The target was an antibiotic biosynthesis monooxygenase from Actinomycetes, or possibly one domain of it. Its binding site combined a largely hydrophobic helical surface with neighbouring strands, where backbone was available for hydrogen bonding.

Target sequence: MVVFVNRLVLTGSAAELEQRYAKVADFMRAQDGIIRYRLLRSRKDPSVYFNVAEWTDQERFDRALKDPRFRSLLAPVLEVVTGEPYVTDVVLAGEAVQVG

The binder was a nanobody (VHH) of 124 residues, with this starting sequence: QVQLVESGGGLVQAGGSLRLSCAASRRAGSLLTYAWFRQAPGKEREFVAKILVLYDWPTYGDSVKGRFTISRDKGKNTVYLQMDSLKPEDTAVYYCAADHRLIGRTTPELFAYWGQGTQVTVSS

A model of the two together, with the target as the first chain:
């Protein structure tokens, strides 16, 4: 499993980012290998967002990035943010344990 | 520290070709956007071409589309601008610019690192 984490800083409006990103998200939901994604907004600095997407493996992630539809959907997003992307490995994970 | 050094400028006849190079310093391995801008005397800097390294996506200004090609040497921190079918109006100082971020816009102020520029002169 690989996790894509992209720190986004607004250069346009938050509403535009969220609207444009929803289209990228619709594309990603249909791709082989997607596990889950979230677009997160920092409470401390509302101009900062994080895109966190979990993929089964690097190959499927790379395949999605090479699809021409990805470029057409992502390009408008990049007009309203700058990005700082990282492809990461999971080194520790767990689920909440509730006292019961 | 990131340093960008342009080379390959010079004098060329209209209709000719030149290839510009932009070598980034060793510590530039994390650069994600490279761009070329140009500035003719008395004019503002004009966007020429950009490449997003992560995706290998080129973008071109309208005035150079179809004539110029931006490319990158994989494994080296070097970006090229192949300029074909040159016209006198292409005469300018050409600047390499770069940033650690993915930059989708063409606004010069968004780029953190700049070269010193290389002169291209196209004679009739």
């Amino acid at each position: 499993m690989v996790v894509f984490v992209n720190r986004l800083v607004l250069t346009g409006s938050a509403a535009e980012l969220e609207q444009r990103y929803a289209k990228v998200a619709d594309f990603m939901r249909a791709q082989d290998g997607i596990i889950r994604y979230r677009l997160l907004r920092s409470r401390k600095d509302p101009s900062v967002y994080f895109n966190v997407a979990e993929w089964t493996d690097q190959e499927r992630f790379d395949r999605a990035l090479k699809d021409p539809r990805f470029r057409s959907l992502l390009a408008p997003v990049l007009e309203v943010v700058t990005g700082e992307p990282y492809v990461t490995d999971v080194v520790l994970a767990g689920e909440a344990v509730q006292v019961g | 520290q990131v340093q960008l050094v342009e080379s390959g400028g010079g004098l060329v006849q209209a209709g000719g070709s030149l290839r510009l190079s932009c070598a980034a310093s060793r510590r530039a391995g994390s650069l994600l956007t490279y761009a070329w801008f140009r500035q003719a005397p008395g004019k503002e800097r004009e966007f020429v071409a950009k490449i997003l390294v992560l995706y290998d996506w080129p973008t071109y200004g309208d005035s150079v589309k179809g004539r110029f090609t931006i490319s990158r040497d994989k494994g080296k921190n070097t970006v090229y601008l192949q300029m074909d079918s040159l016209k006198p109006e292409d005469t300018a100082v050409y600047y390499c610019a770069a940033d650690h971020r993915l930059i989708g816009r063409t606004t010069p102020e968004l780029f953190a690192y700049w070269g010193q520029g290389t002169q291209v002169t196209v004679s009739s």

Residues are numbered sequentially along each chain, not by an antibody scheme. All structures and binding outcomes described here were predicted by computation, and none was measured in an experiment.

At the start, the binder's CDR2 faced the helical surface at target L65, F70, R71 and L74. CDR3 ran along the target from L78 to P85, with binder L102 making a backbone-to-backbone hydrogen bond to target G83. Binder L32 and L54 both rested against target P85. Each step made one substitution in the running best.

Step 1 introduced R101L in CDR3, and predicted affinity rose. The arginine had lain against target T82 and E84, and leucine kept both contacts while adding G83. A closer fit along this stretch may have helped in this version of the binder. R101L was carried forward.

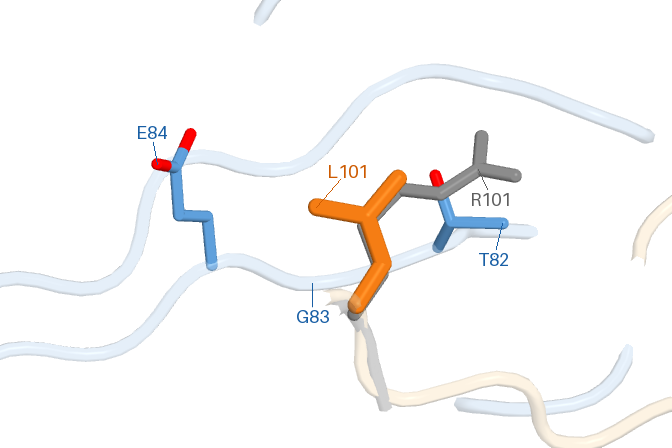
R101L beside target T82, G83 and E84, with the old side chain in gray, the new one in orange and target residues in blue. Here and below, any dashes link polar atoms that lie close in one sampled model; only those that persist from model to model count as bonds in the text.

In step 2, W57D in CDR2 made predicted affinity fall sharply. The tryptophan had covered target F70, R71 and L74, whereas the aspartate variant could not be placed reliably on the target. A small, charged group probably could not replace a broad ring on this mostly nonpolar patch. W57 stayed.

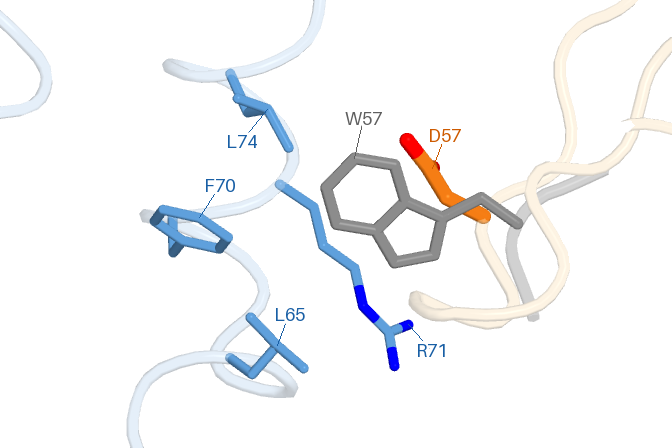
W57D with target L65, F70, R71 and L74.

Step 3, L32V in CDR1, left predicted affinity about the same. Valine met target P85 as leucine had, suggesting that this contact did not need the longer side chain. The running best kept L32.

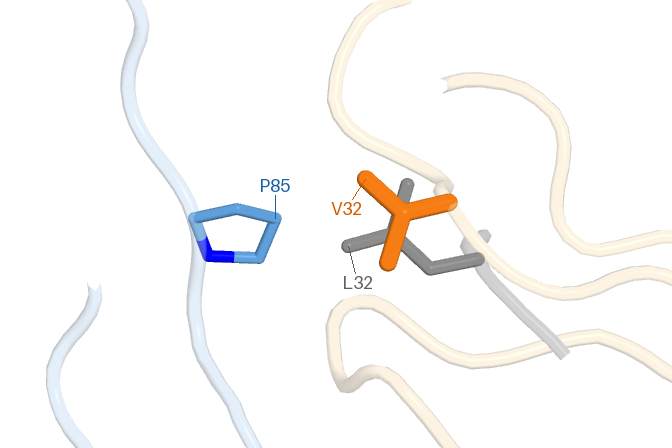
L32V next to target P85.

The predicted effect of L101F in step 4 was negative. Phenylalanine held on to target G83 and E84 but lost leucine's contact with T82. The rigid ring may have been less able to settle against that threonine, and the substitution was dropped.

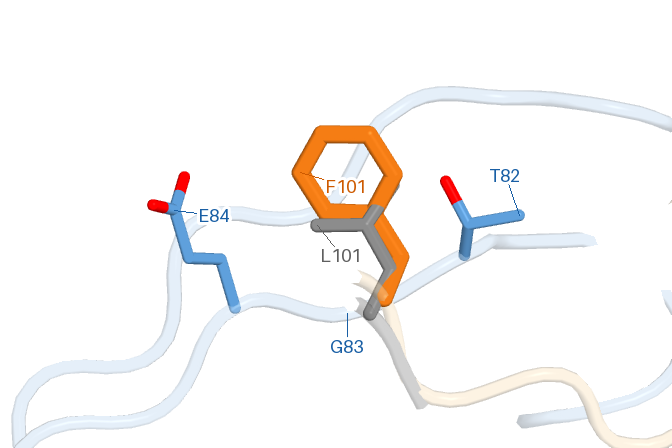
L101F with target T82, G83 and E84.

With P58N in CDR2 at step 5, predicted affinity was essentially unchanged. Both proline and asparagine hydrogen-bonded to target R71 through their backbone, which probably explains why the exchange mattered little. P58 was retained.

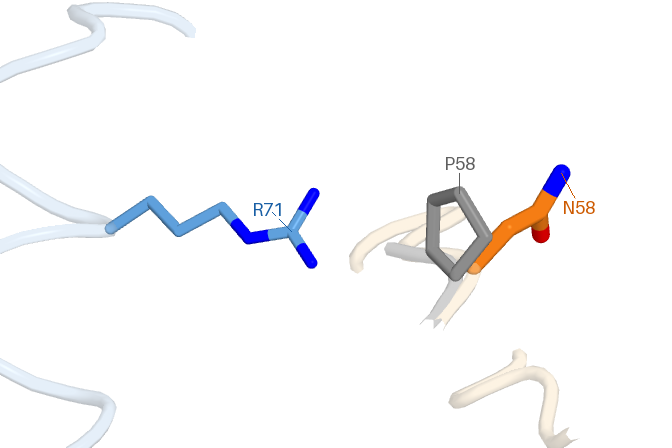
P58N beside target R71.

Step 6 made Y55R in CDR2, and the modelled interface deteriorated severely. Tyrosine had nestled against target L65, F70 and L74, but with arginine no dependable binding arrangement emerged. Those three hydrophobic side chains would offer little to offset the cost of burying a charge. Y55 stayed.

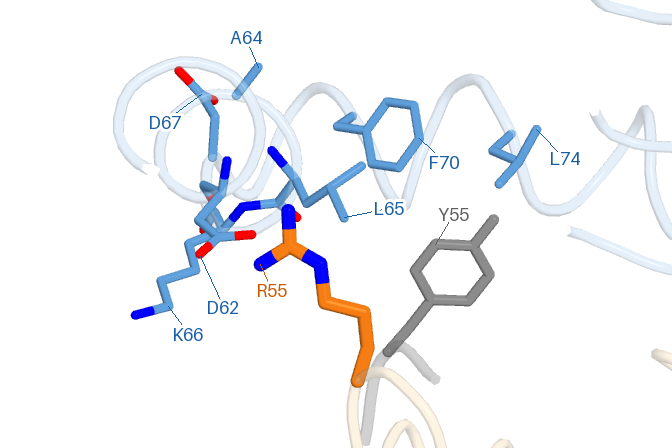
Y55R laid onto the earlier design's pose, with target D62, A64, L65, K66, D67, F70 and L74.

After G104V in CDR3 at step 7, predicted affinity was far lower. In the running best, the glycine only grazed target L78, and the valine variant had no well-defined position on the target. A branched side chain may have crowded the loop or prevented a backbone shape open to glycine. G104 was kept.

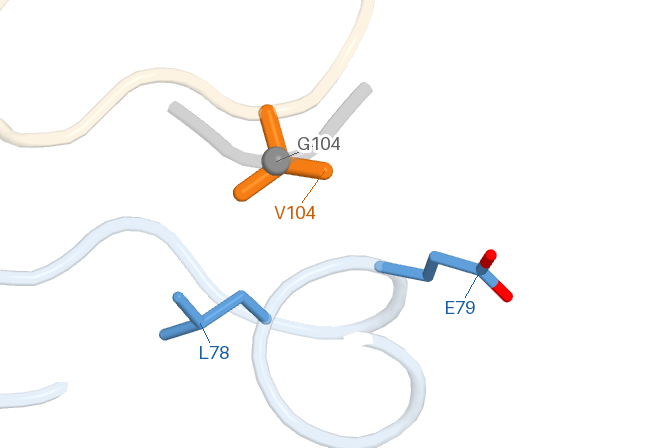
G104V with target L78 and E79.

Step 8, R105K in CDR3, had a roughly neutral predicted effect. Arginine had hydrogen-bonded to the backbone of target T11 and E79 and leaned on E79, while lysine only brushed T11, L78 and E79. The lost bonds apparently contributed little overall, perhaps because water could replace them. The running best kept R105.

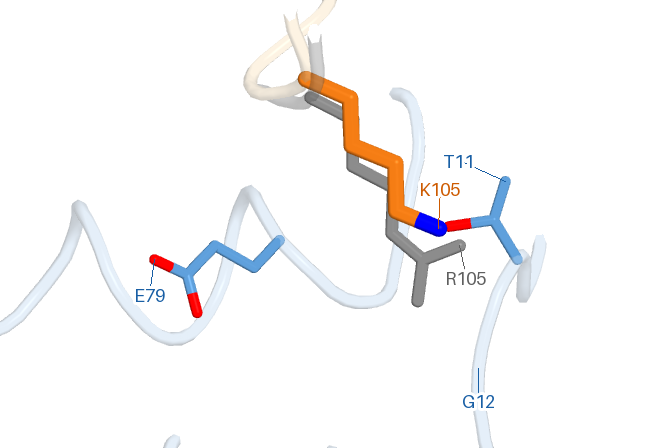
R105K near target T11, G12 and E79.

W57E in step 9 brought a large decrease in predicted affinity. The tryptophan's contacts with target F70, R71 and L74 gave way to a complex that could not be modelled with confidence. Glutamate is longer than aspartate and could in principle pair with R71, yet neither acid seemed able to stand in for the aromatic surface. W57 remained.

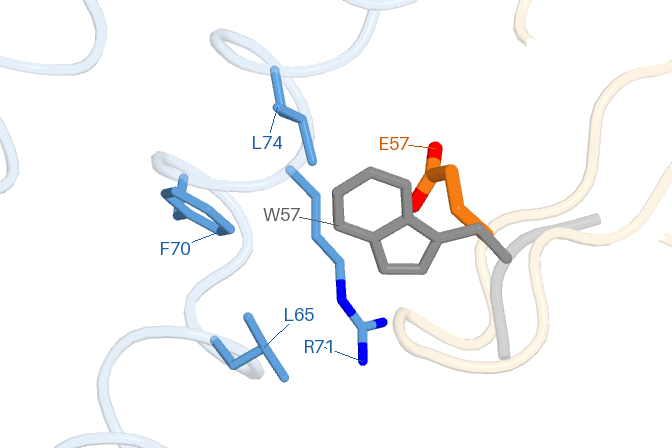
W57E with target L65, F70, R71 and L74.

In step 10, L101N lowered predicted affinity. Of leucine's contacts with target T82, G83 and E84, asparagine kept only G83. Its short, polar side chain may have covered too little of this stretch, and like phenylalanine it missed T82. The running best was unchanged.

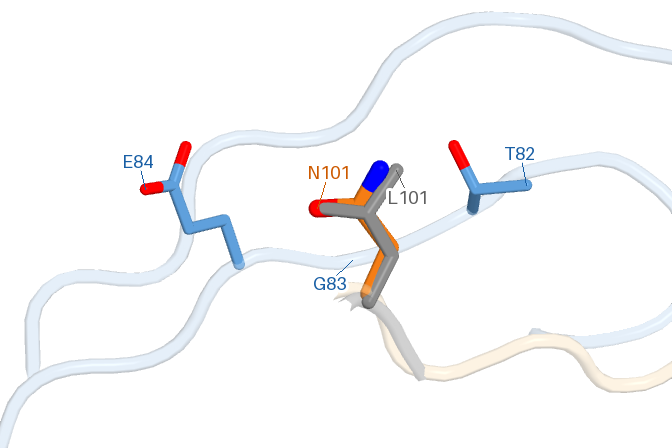
L101N beside target T82, G83 and E84.

Step 11 introduced Y55W, with a strongly negative predicted effect. Where tyrosine had fitted against target L65, F70 and L74, tryptophan left the binder's placement uncertain. Aromatic character alone was evidently insufficient, and the double ring may have been too bulky for the space. The substitution was discarded.

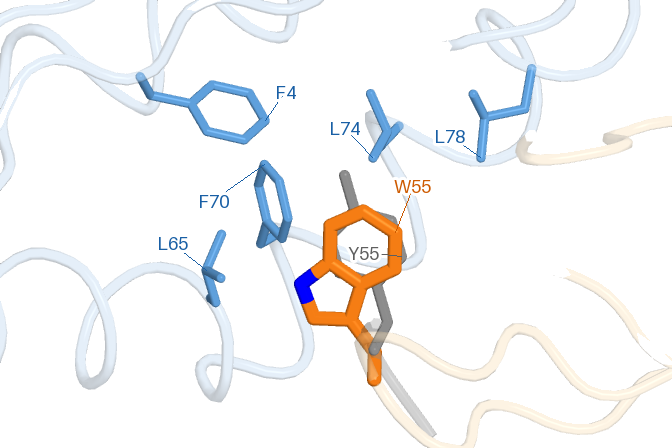
Y55W superimposed on the earlier design's pose, with target F4, L65, F70, L74 and L78.

With G104M in step 12, the modelled interface deteriorated. Methionine reached target A75, L78 and E79, well beyond glycine's light touch on L78, but the CDR2 contacts shifted too. Binder Y55 and W57 both lost target F70, W57 gained target A75, and the backbone hydrogen bond to target R71 passed from binder P58 to Y55. The added local contact may have come at the expense of the aromatic packing. G104 stayed.

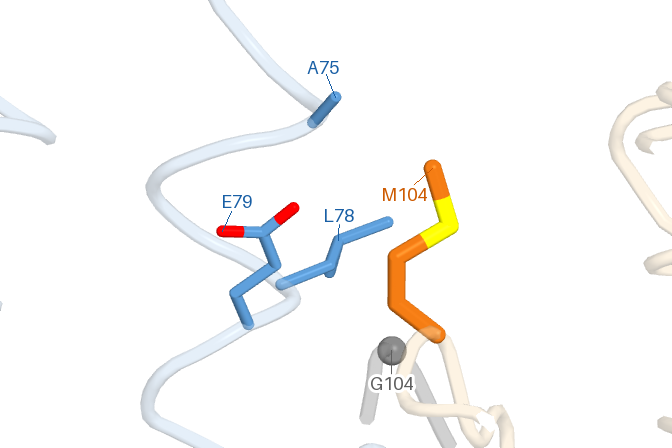
G104M with target A75, L78 and E79.

Step 13 was Y55K, and predicted affinity fell steeply. The variant yielded no trustworthy arrangement to replace the one with tyrosine against target L65, F70 and L74. As with arginine, a flexible, positively charged side chain appeared poorly suited to this hydrophobic cluster. Y55 was retained.

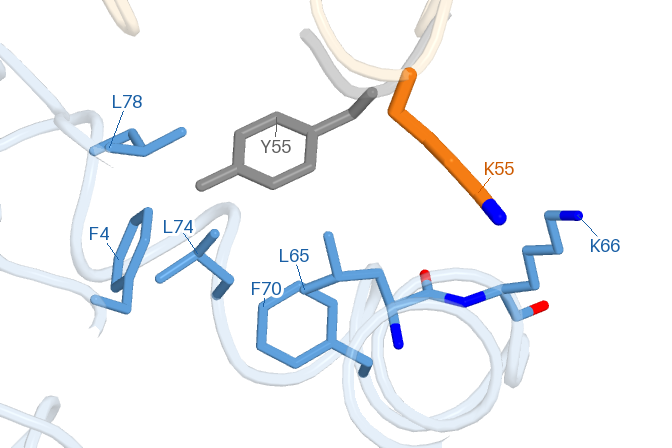
Y55K laid onto the earlier design's pose, with target F4, L65, K66, F70, L74 and L78.

Step 14 was L32Q, and predicted affinity increased. Glutamine sat against target P85 just as leucine had, and the contact changes lay in CDR2. Binder L54 gained target L65, binder W57 lost target F70, and the backbones of binder Y55 and D56 replaced that of P58 in hydrogen bonding to target R71. The local contact did not explain the gain, though a small shift in how the binder sat may have contributed. The running best now carried L32Q/R101L.

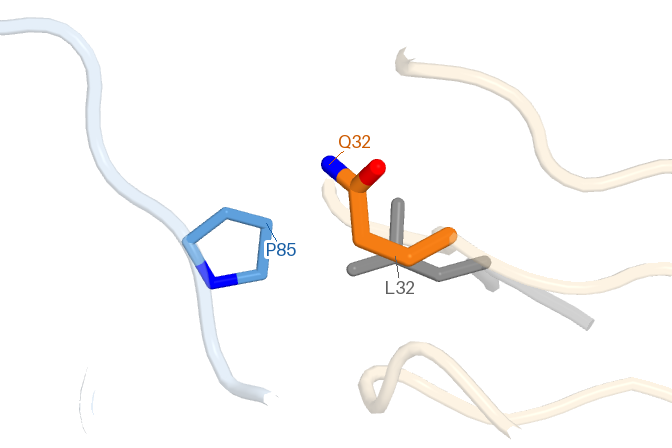
L32Q next to target P85.

In step 15, L101R restored the starting residue, and predicted affinity was higher. Arginine touched only target T82, where leucine had also touched G83 and E84. Binder W57 regained target F70 and binder P58 regained its bond to target R71, while the contacts gained in step 14 disappeared. Since leucine had been preferred alongside L32, the preference at binder position 101 seemed to depend on position 32, for reasons the contacts did not reveal. L101R was carried forward.

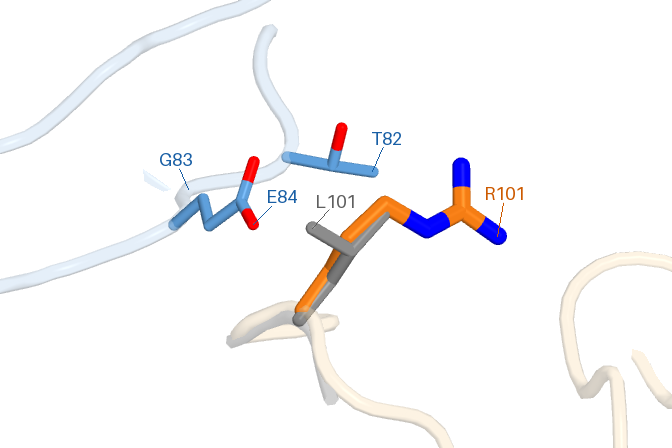
L101R with target T82, G83 and E84.

G104S in step 16 decreased predicted affinity. Serine made fuller contact with target L78 than glycine had, to no benefit. With small, branched and long side chains all unfavorable here, the loop probably depended on glycine's backbone freedom or its lack of bulk. G104 remained.

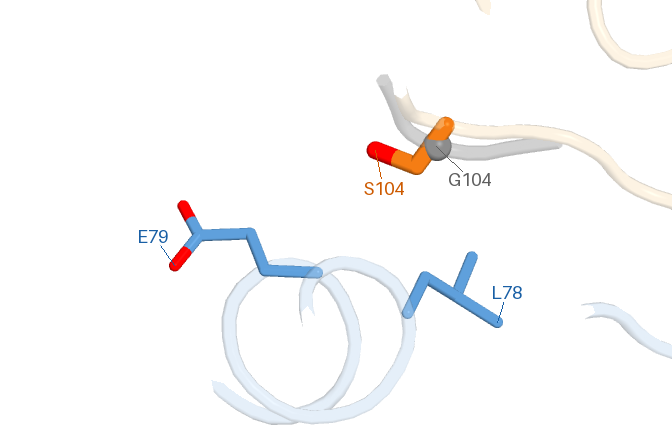
G104S beside target L78 and E79.

At step 17, L31I in CDR1 made no appreciable difference to predicted affinity. Neither leucine nor isoleucine kept a consistent contact with the target, as would fit a conservative exchange outside the interface. It was not adopted.

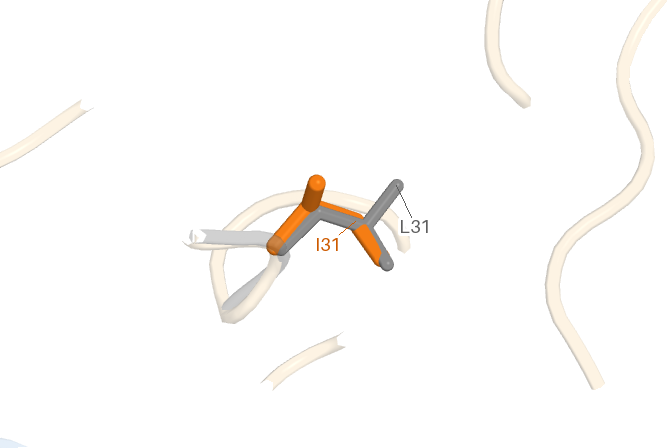
L31I, with no target residue close enough to be drawn.

The best design overall came from step 15. It differed from the start only by L32Q, yet its predicted affinity was far higher, and its interface was modelled with confidence.

Final sequence: QVQLVESGGGLVQAGGSLRLSCAASRRAGSLQTYAWFRQAPGKEREFVAKILVLYDWPTYGDSVKGRFTISRDKGKNTVYLQMDSLKPEDTAVYYCAADHRLIGRTTPELFAYWGQGTQVTVSS

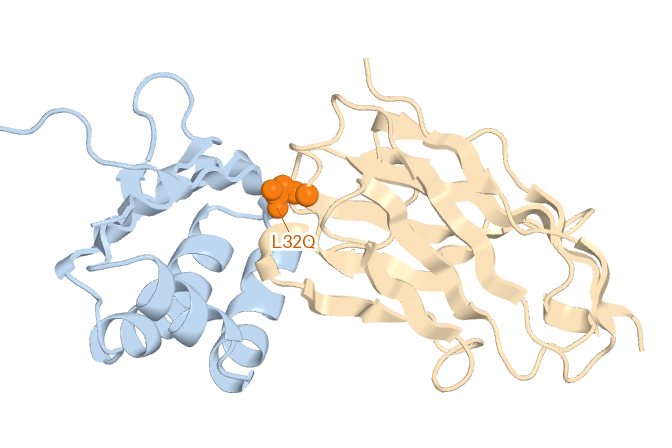
The whole final complex, with the target in pale blue, the binder in pale orange and the side chain changed by L32Q as orange spheres.

Taken together, the predictions favored a binder with Y55 and W57 on the target's helical patch of L65, F70, R71 and L74. Around these aromatic residues, the binder's P58 backbone and T59 hydrogen-bonded to target R71. On the strands, binder L54 lay against target F4 and P85, and binder L102 paired its backbone with target G83, although substitutions at L54, T59 and L102 were never tested.

The predictions also favored glycine at binder position 104 and glutamine at 32, accompanied by arginine at 101 against target T82. Asparagine at 58, lysine at 105 and isoleucine at 31 were tolerated without gain. The changes to avoid were acidic residues at 57, basic residues or tryptophan at 55, valine, methionine or serine at 104 and, at least alongside L32, phenylalanine or asparagine at 101.